# Designing an antibody Fv against the PDZ domain of human signal-induced proliferation-associated 1-like protein 3

Target sequence: DMTLRRNGLGQLGFHVKYDGTVAEVEDYGFAWQAGLRQGSRLVEICKVAVVTLTHDQMIDLLRTSVTVKVVIIPPFE

Starting Fv, numbered sequentially along each chain: VH: QVQLQQSAAELARPGASVKMSCKASGYLFTMVAMHWVKQRPGQGLEWIGYIDPYTGKIEYNQNFKDKTTLTADKSSSTAYMQLNSLTSEDSAVYYCARTYFGGAFKYWGQGTLVTVSA VL: DIVLTQSPASLAVSLGQRATISCRASESINPKTGNFLNWFQQTPGQPPKLLIYGTSKLASGVPARFSGSGSGTDFSLNIHPMEEDDTAMYFCQQMDPNRSTFGGGTKLEIK

All structures and outcomes here are computational predictions, and none has been measured.

## 1. Heavy Y54D

What does heavy Y54D do in CDR-H2? It ranks lower than the starting design, which remains the incumbent. The tyrosine lies against the target's helical I59, D60, R63 and T64 and hydrogen-bonds to D60. Aspartate yields no reliable pose, but it probably covers too little of the helix and brings an acid near D60.

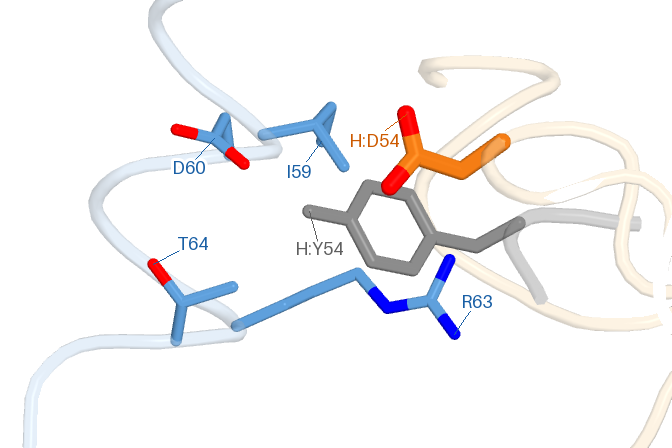
Heavy Y54D beside target I59, D60, R63 and T64, with the old side chain gray, the new one orange and target residues blue. The close-ups each come from a single predicted structure, whose polar contacts are dashed; only those that persist from model to model count as bonds in the text.

## 2. Heavy Y54I

How does a hydrophobic substitution, heavy Y54I, compare? It is a predicted loss and is dropped. The binding pose is uncertain. Isoleucine is uncharged, so repulsion cannot explain both results; losing the broad ring and its hydroxyl could.

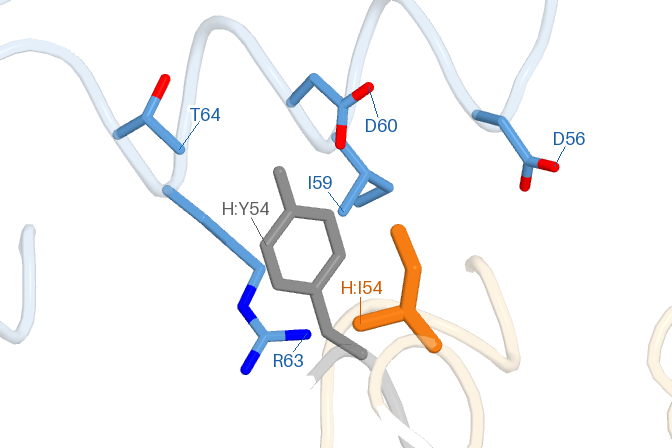
Heavy Y54I with target D56, I59, D60, R63 and T64.

## 3. Heavy Y54E

What about the longer acid of heavy Y54E? This design ranks lower, with no dependable pose, and the incumbent stays. Glutamate could in principle pair with target R63, but apparently cannot replace tyrosine's fit along the helix.

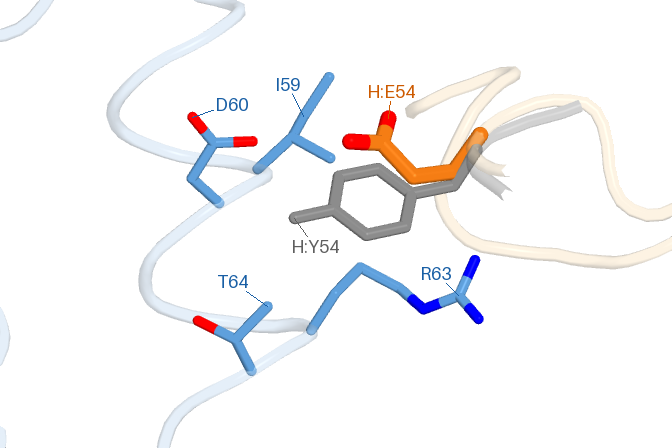
Heavy Y54E laid onto the earlier design's pose, with target I59, D60, R63 and T64.

## 4. Heavy L28I/T30R

What follows from heavy L28I/T30R in CDR-H1? A large predicted gain makes this the incumbent. Heavy R30 keeps threonine's contact with target I59 and backbone hydrogen bond to R63, and adds a salt bridge to D56 on the same helix. Heavy I28 retains leucine's contacts with target V16, K17, Y18 and I59, though not M58. Heavy F29 and R98 lose hydrogen bonds to target Y18 and H15, respectively. The salt bridge is a plausible cause, but neither substitution is tested alone.

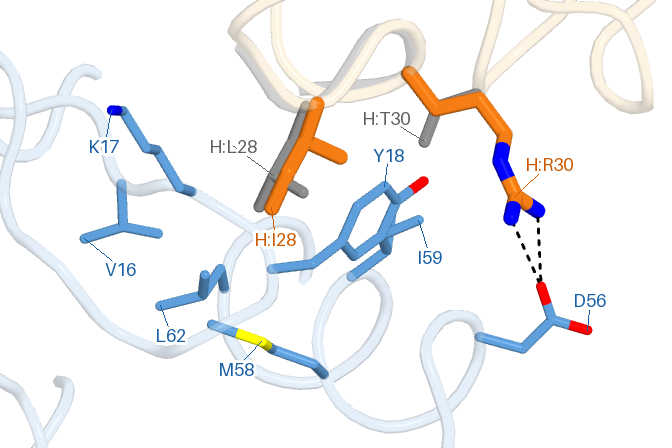
Heavy L28I/T30R among target V16, K17, Y18, D56, M58 and I59.

## 5. Heavy R30T/Y54I

Where does heavy R30T/Y54I land? It ranks far lower and is discarded. No trustworthy pose emerges, but the substitutions remove the side chains that bond to target D56 and D60. Heavy Y54I already carries a cost alone, so the reversion's share is unclear.

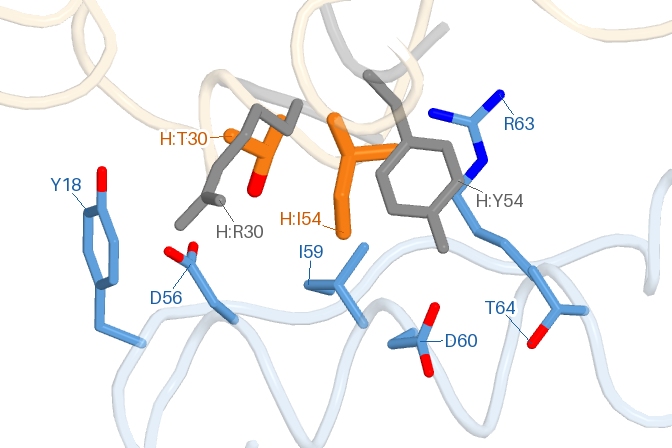
Heavy R30T/Y54I with target D56, I59, D60, R63 and T64.

## 6. Heavy G102K

What is the effect of heavy G102K in CDR-H3? It ranks higher and becomes the incumbent. The glycine has no stable target contact in the preceding incumbent, whereas lysine forms a salt bridge with target E26. A long, positive side chain seems well suited to this acidic loop.

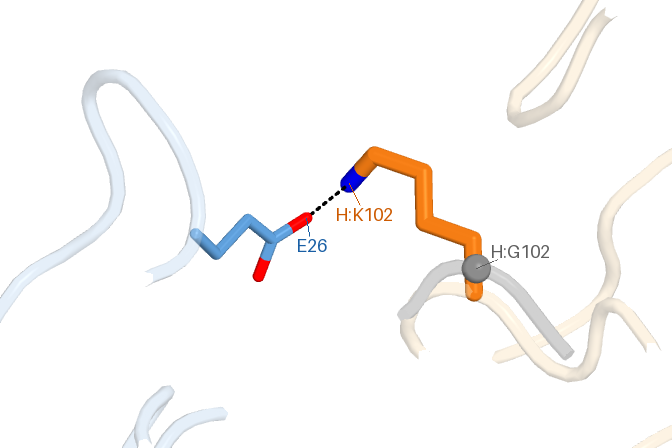
Heavy G102K near target E26.

## 7. Heavy F101K/Y107N

How does heavy F101K/Y107N, also in CDR-H3, fare? The predicted loss is large, so neither substitution is kept. Phenylalanine spans target G13, F14, H15, E24, V25 and E26, mostly strand residues. Lysine instead touches E26, hydrogen-bonds to the V25 backbone and pairs with D27. Heavy N107 loses tyrosine's packing and hydrogen bond with target E24. The new salt bridge apparently cannot offset giving up both rings.

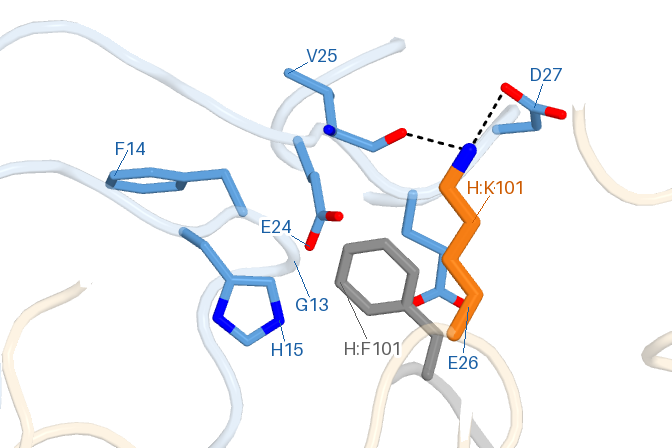
Heavy F101K with target G13, F14, H15 and E24 through D27.

## 8. Heavy F101Q/Y107M

And heavy F101Q/Y107M? It ranks lower, leaving the incumbent in place. Glutamine hydrogen-bonds to the backbone of target V25 and D27 but abandons G13, F14 and H15, while methionine only grazes E24. Heavy V32 gains contact with target H15, and light Y53 bonds to D27. Aromatic packing again looks hard to replace, though the substitutions' effects cannot be separated.

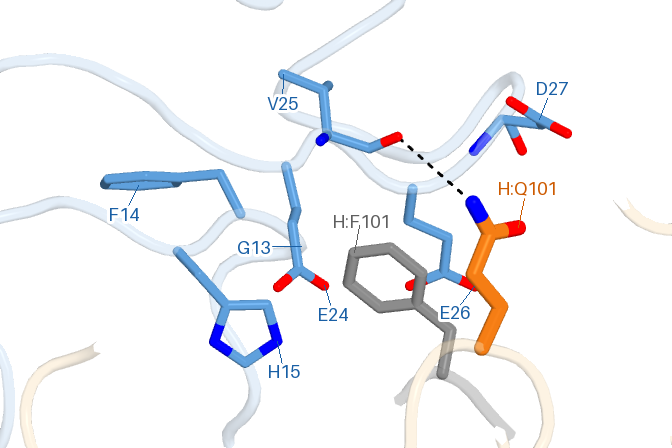
Heavy F101Q with target G13, F14, H15 and E24 through D27.

## 9. Heavy F101D

What happens with heavy F101D alone? It ranks far lower and is set aside. Aspartate gives up the strand contacts and, despite a hydrogen bond to target D27's backbone, sits near the like charges of E26 and D27. Heavy K102 loses its salt bridge, and heavy M31 leaves target I59. Lost packing, common to every replacement here, is probably compounded by repulsion.

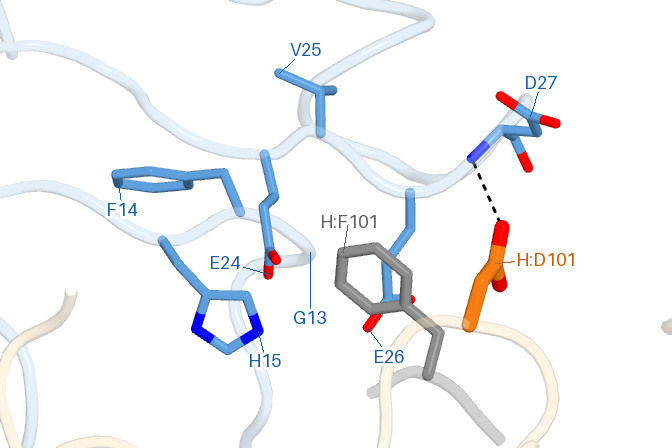
Heavy F101D with target G13, F14, H15 and E24 through D27.

## 10. Heavy V32Q/D52E

What comes of heavy V32Q/D52E, in CDR-H1 and CDR-H2? The result is a large predicted loss, and the incumbent stands. Glutamine rests more fully on target H15 than valine does, but glutamate loses aspartate's salt bridge to R63. Heavy R30 and M31 also lose their R63 contacts. The longer acid may disturb this network, although a cost from glutamine cannot be excluded.

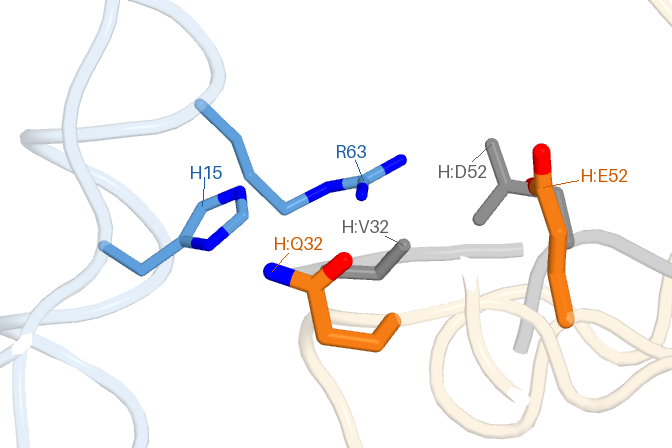
Heavy V32Q/D52E with target H15 and R63.

## 11. Heavy Y54H

How does another ring, heavy Y54H, perform? It ranks lower and is not retained. Histidine still meets target I59 and R63 but loses T64 and D60, including the hydrogen bond. The smaller ring seems to lack tyrosine's reach.

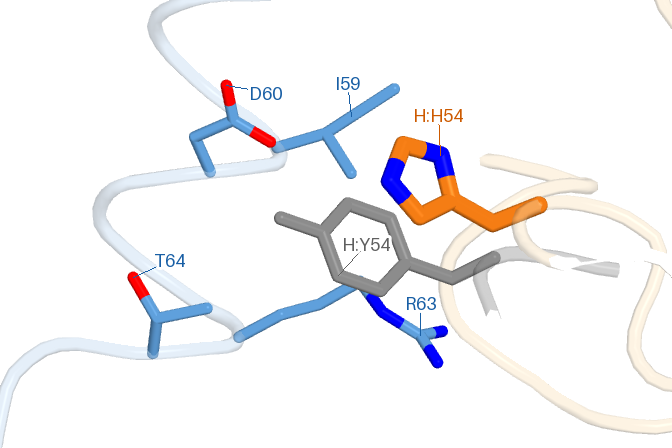
Heavy Y54H beside target I59, D60, R63 and T64.

## 12. Heavy G103R

What does heavy G103R do in CDR-H3? It brings a predicted gain and is the new incumbent. Where glycine has no lasting contact, arginine takes over the salt bridge to target E26 from heavy K102. Heavy I28 and V32 gain contact with target M58 and H15, respectively, and heavy Y100 bonds to D27's backbone, while heavy Y54 packs less on D60. Since the bridge merely changes hands, the benefit may come from a better overall fit.

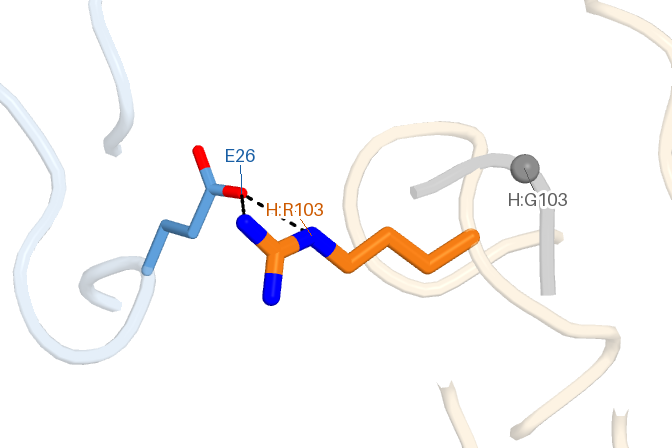
Heavy G103R near target E26.

## 13. Heavy Y54F/R98I

Where does heavy Y54F/R98I rank? It ranks lower than the incumbent, and both substitutions are dropped. Phenylalanine preserves packing on target I59, R63 and T64 but has no hydroxyl for D60. Isoleucine, in CDR-H3, loses arginine's salt bridge to target E24, although heavy K106 supplies one instead. Either missing bond could matter.

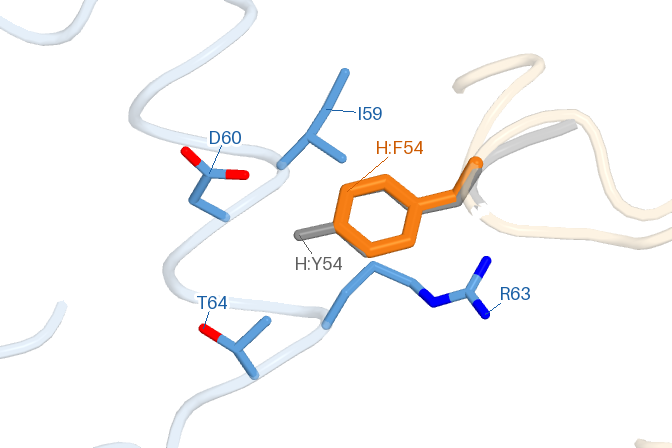
Heavy Y54F beside target I59, D60, R63 and T64.

## 14. Light S100G

What about light S100G in CDR-L3? It ranks far lower and is not adopted. Neither residue holds a target contact, so direct interactions do not explain the result. The contacts that heavy I28, V32 and Y100 gained in design 12 disappear, and heavy K102 returns to target E26. Glycine's flexibility may unsettle neighboring loops.

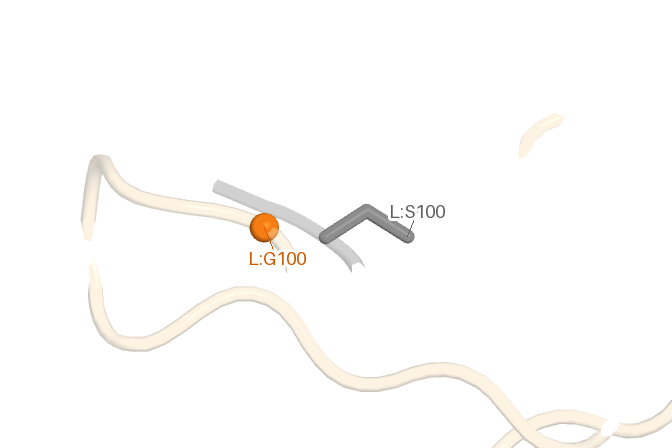
Light S100G, with no target residue close enough to draw.

## 15. Light P97G/N98G

How does light P97G/N98G in the same loop compare? It ranks about level, so the incumbent stays. Proline's contact with target L9 vanishes, but light F36 meets L9 instead, perhaps compensating. Light position 98 has no stable target contact either way.

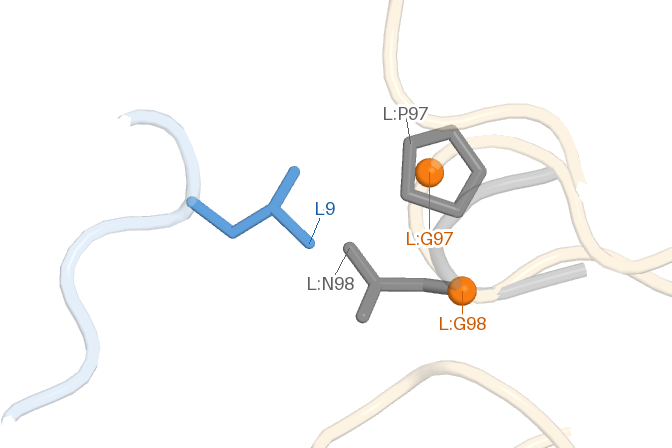
Light P97G/N98G near target L9.

## 16. Heavy T55S

What is the effect of heavy T55S in CDR-H2? No clear change is predicted, and threonine stays. It only brushes target R63, so losing that touch with serine probably costs little.

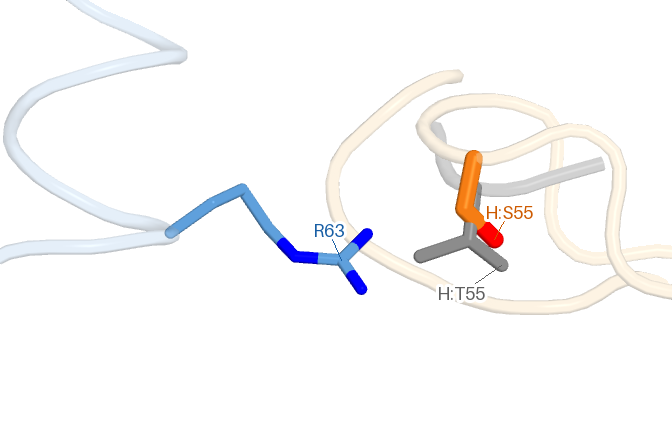
Heavy T55S near target R63.

## 17. Light N35S

What follows from light N35S in CDR-L1? The design roughly ties with the incumbent and is not carried forward. Neither side chain engages the target steadily, and heavy I28's departure from target M58 has no evident cost.

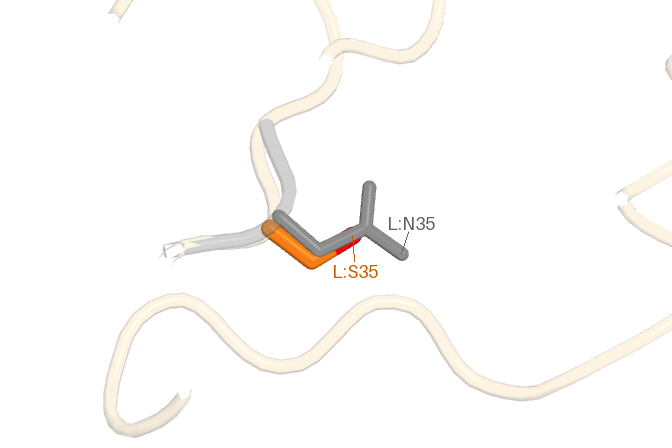
Light N35S, with no target residue close enough to draw.

## 18. Heavy R103Y

How does heavy R103Y fare? It ranks about the same, and arginine is kept. Tyrosine replaces the salt bridge to target E26 with a hydrogen bond and packing. This suggests that reaching E26 matters more here than carrying a positive charge.

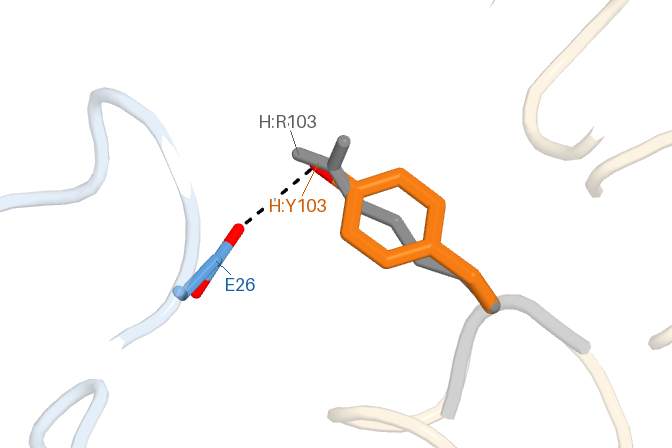
Heavy R103Y near target E26.

## What this target wants

The best is design 12, which carries heavy L28I/T30R/G102K/G103R and ranks far higher than the start, with a confidently modelled interface.

Final sequence: VH: QVQLQQSAAELARPGASVKMSCKASGYIFRMVAMHWVKQRPGQGLEWIGYIDPYTGKIEYNQNFKDKTTLTADKSSSTAYMQLNSLTSEDSAVYYCARTYFKRAFKYWGQGTLVTVSA VL: DIVLTQSPASLAVSLGQRATISCRASESINPKTGNFLNWFQQTPGQPPKLLIYGTSKLASGVPARFSGSGSGTDFSLNIHPMEEDDTAMYFCQQMDPNRSTFGGGTKLEIK

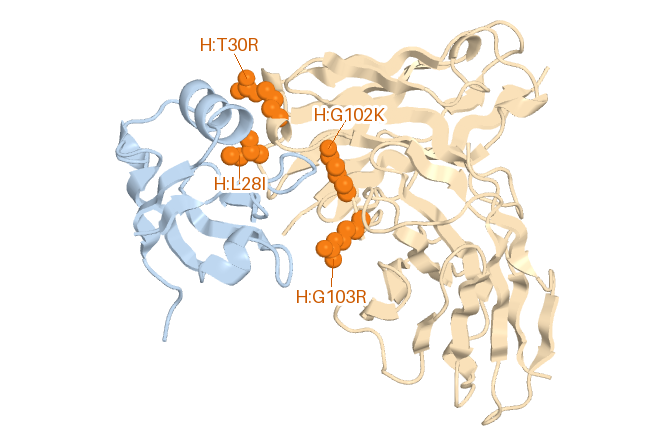
The final complex, with the target pale blue, the binder pale orange and side chains that differ from the start as orange spheres.

Along the target's helix, the predictions favor tyrosine at heavy 54, whose ring covers I59, R63 and T64 while its hydroxyl reaches D60. The favored arrangement also has a short acid at heavy 52 for target R63, arginine at heavy 30 for target D56, and hydrophobic heavy I28 and M31 around target I59, though these are not tested individually.

On the strands and acidic loop, the predictions favor phenylalanine at heavy 101, with heavy R98 and Y107 retained against target E24. Long side chains outperform glycine at heavy 102 and 103: lysine at 102 ends up against target L9 and Q11, and either arginine or tyrosine at 103 engages target E26.

The predictions argue against trading the rings at heavy 54 and 101 for smaller or charged side chains, especially an acid beside target E26 and D27. They also disfavor glycine at light 100, even though that position makes no steady contact with the target.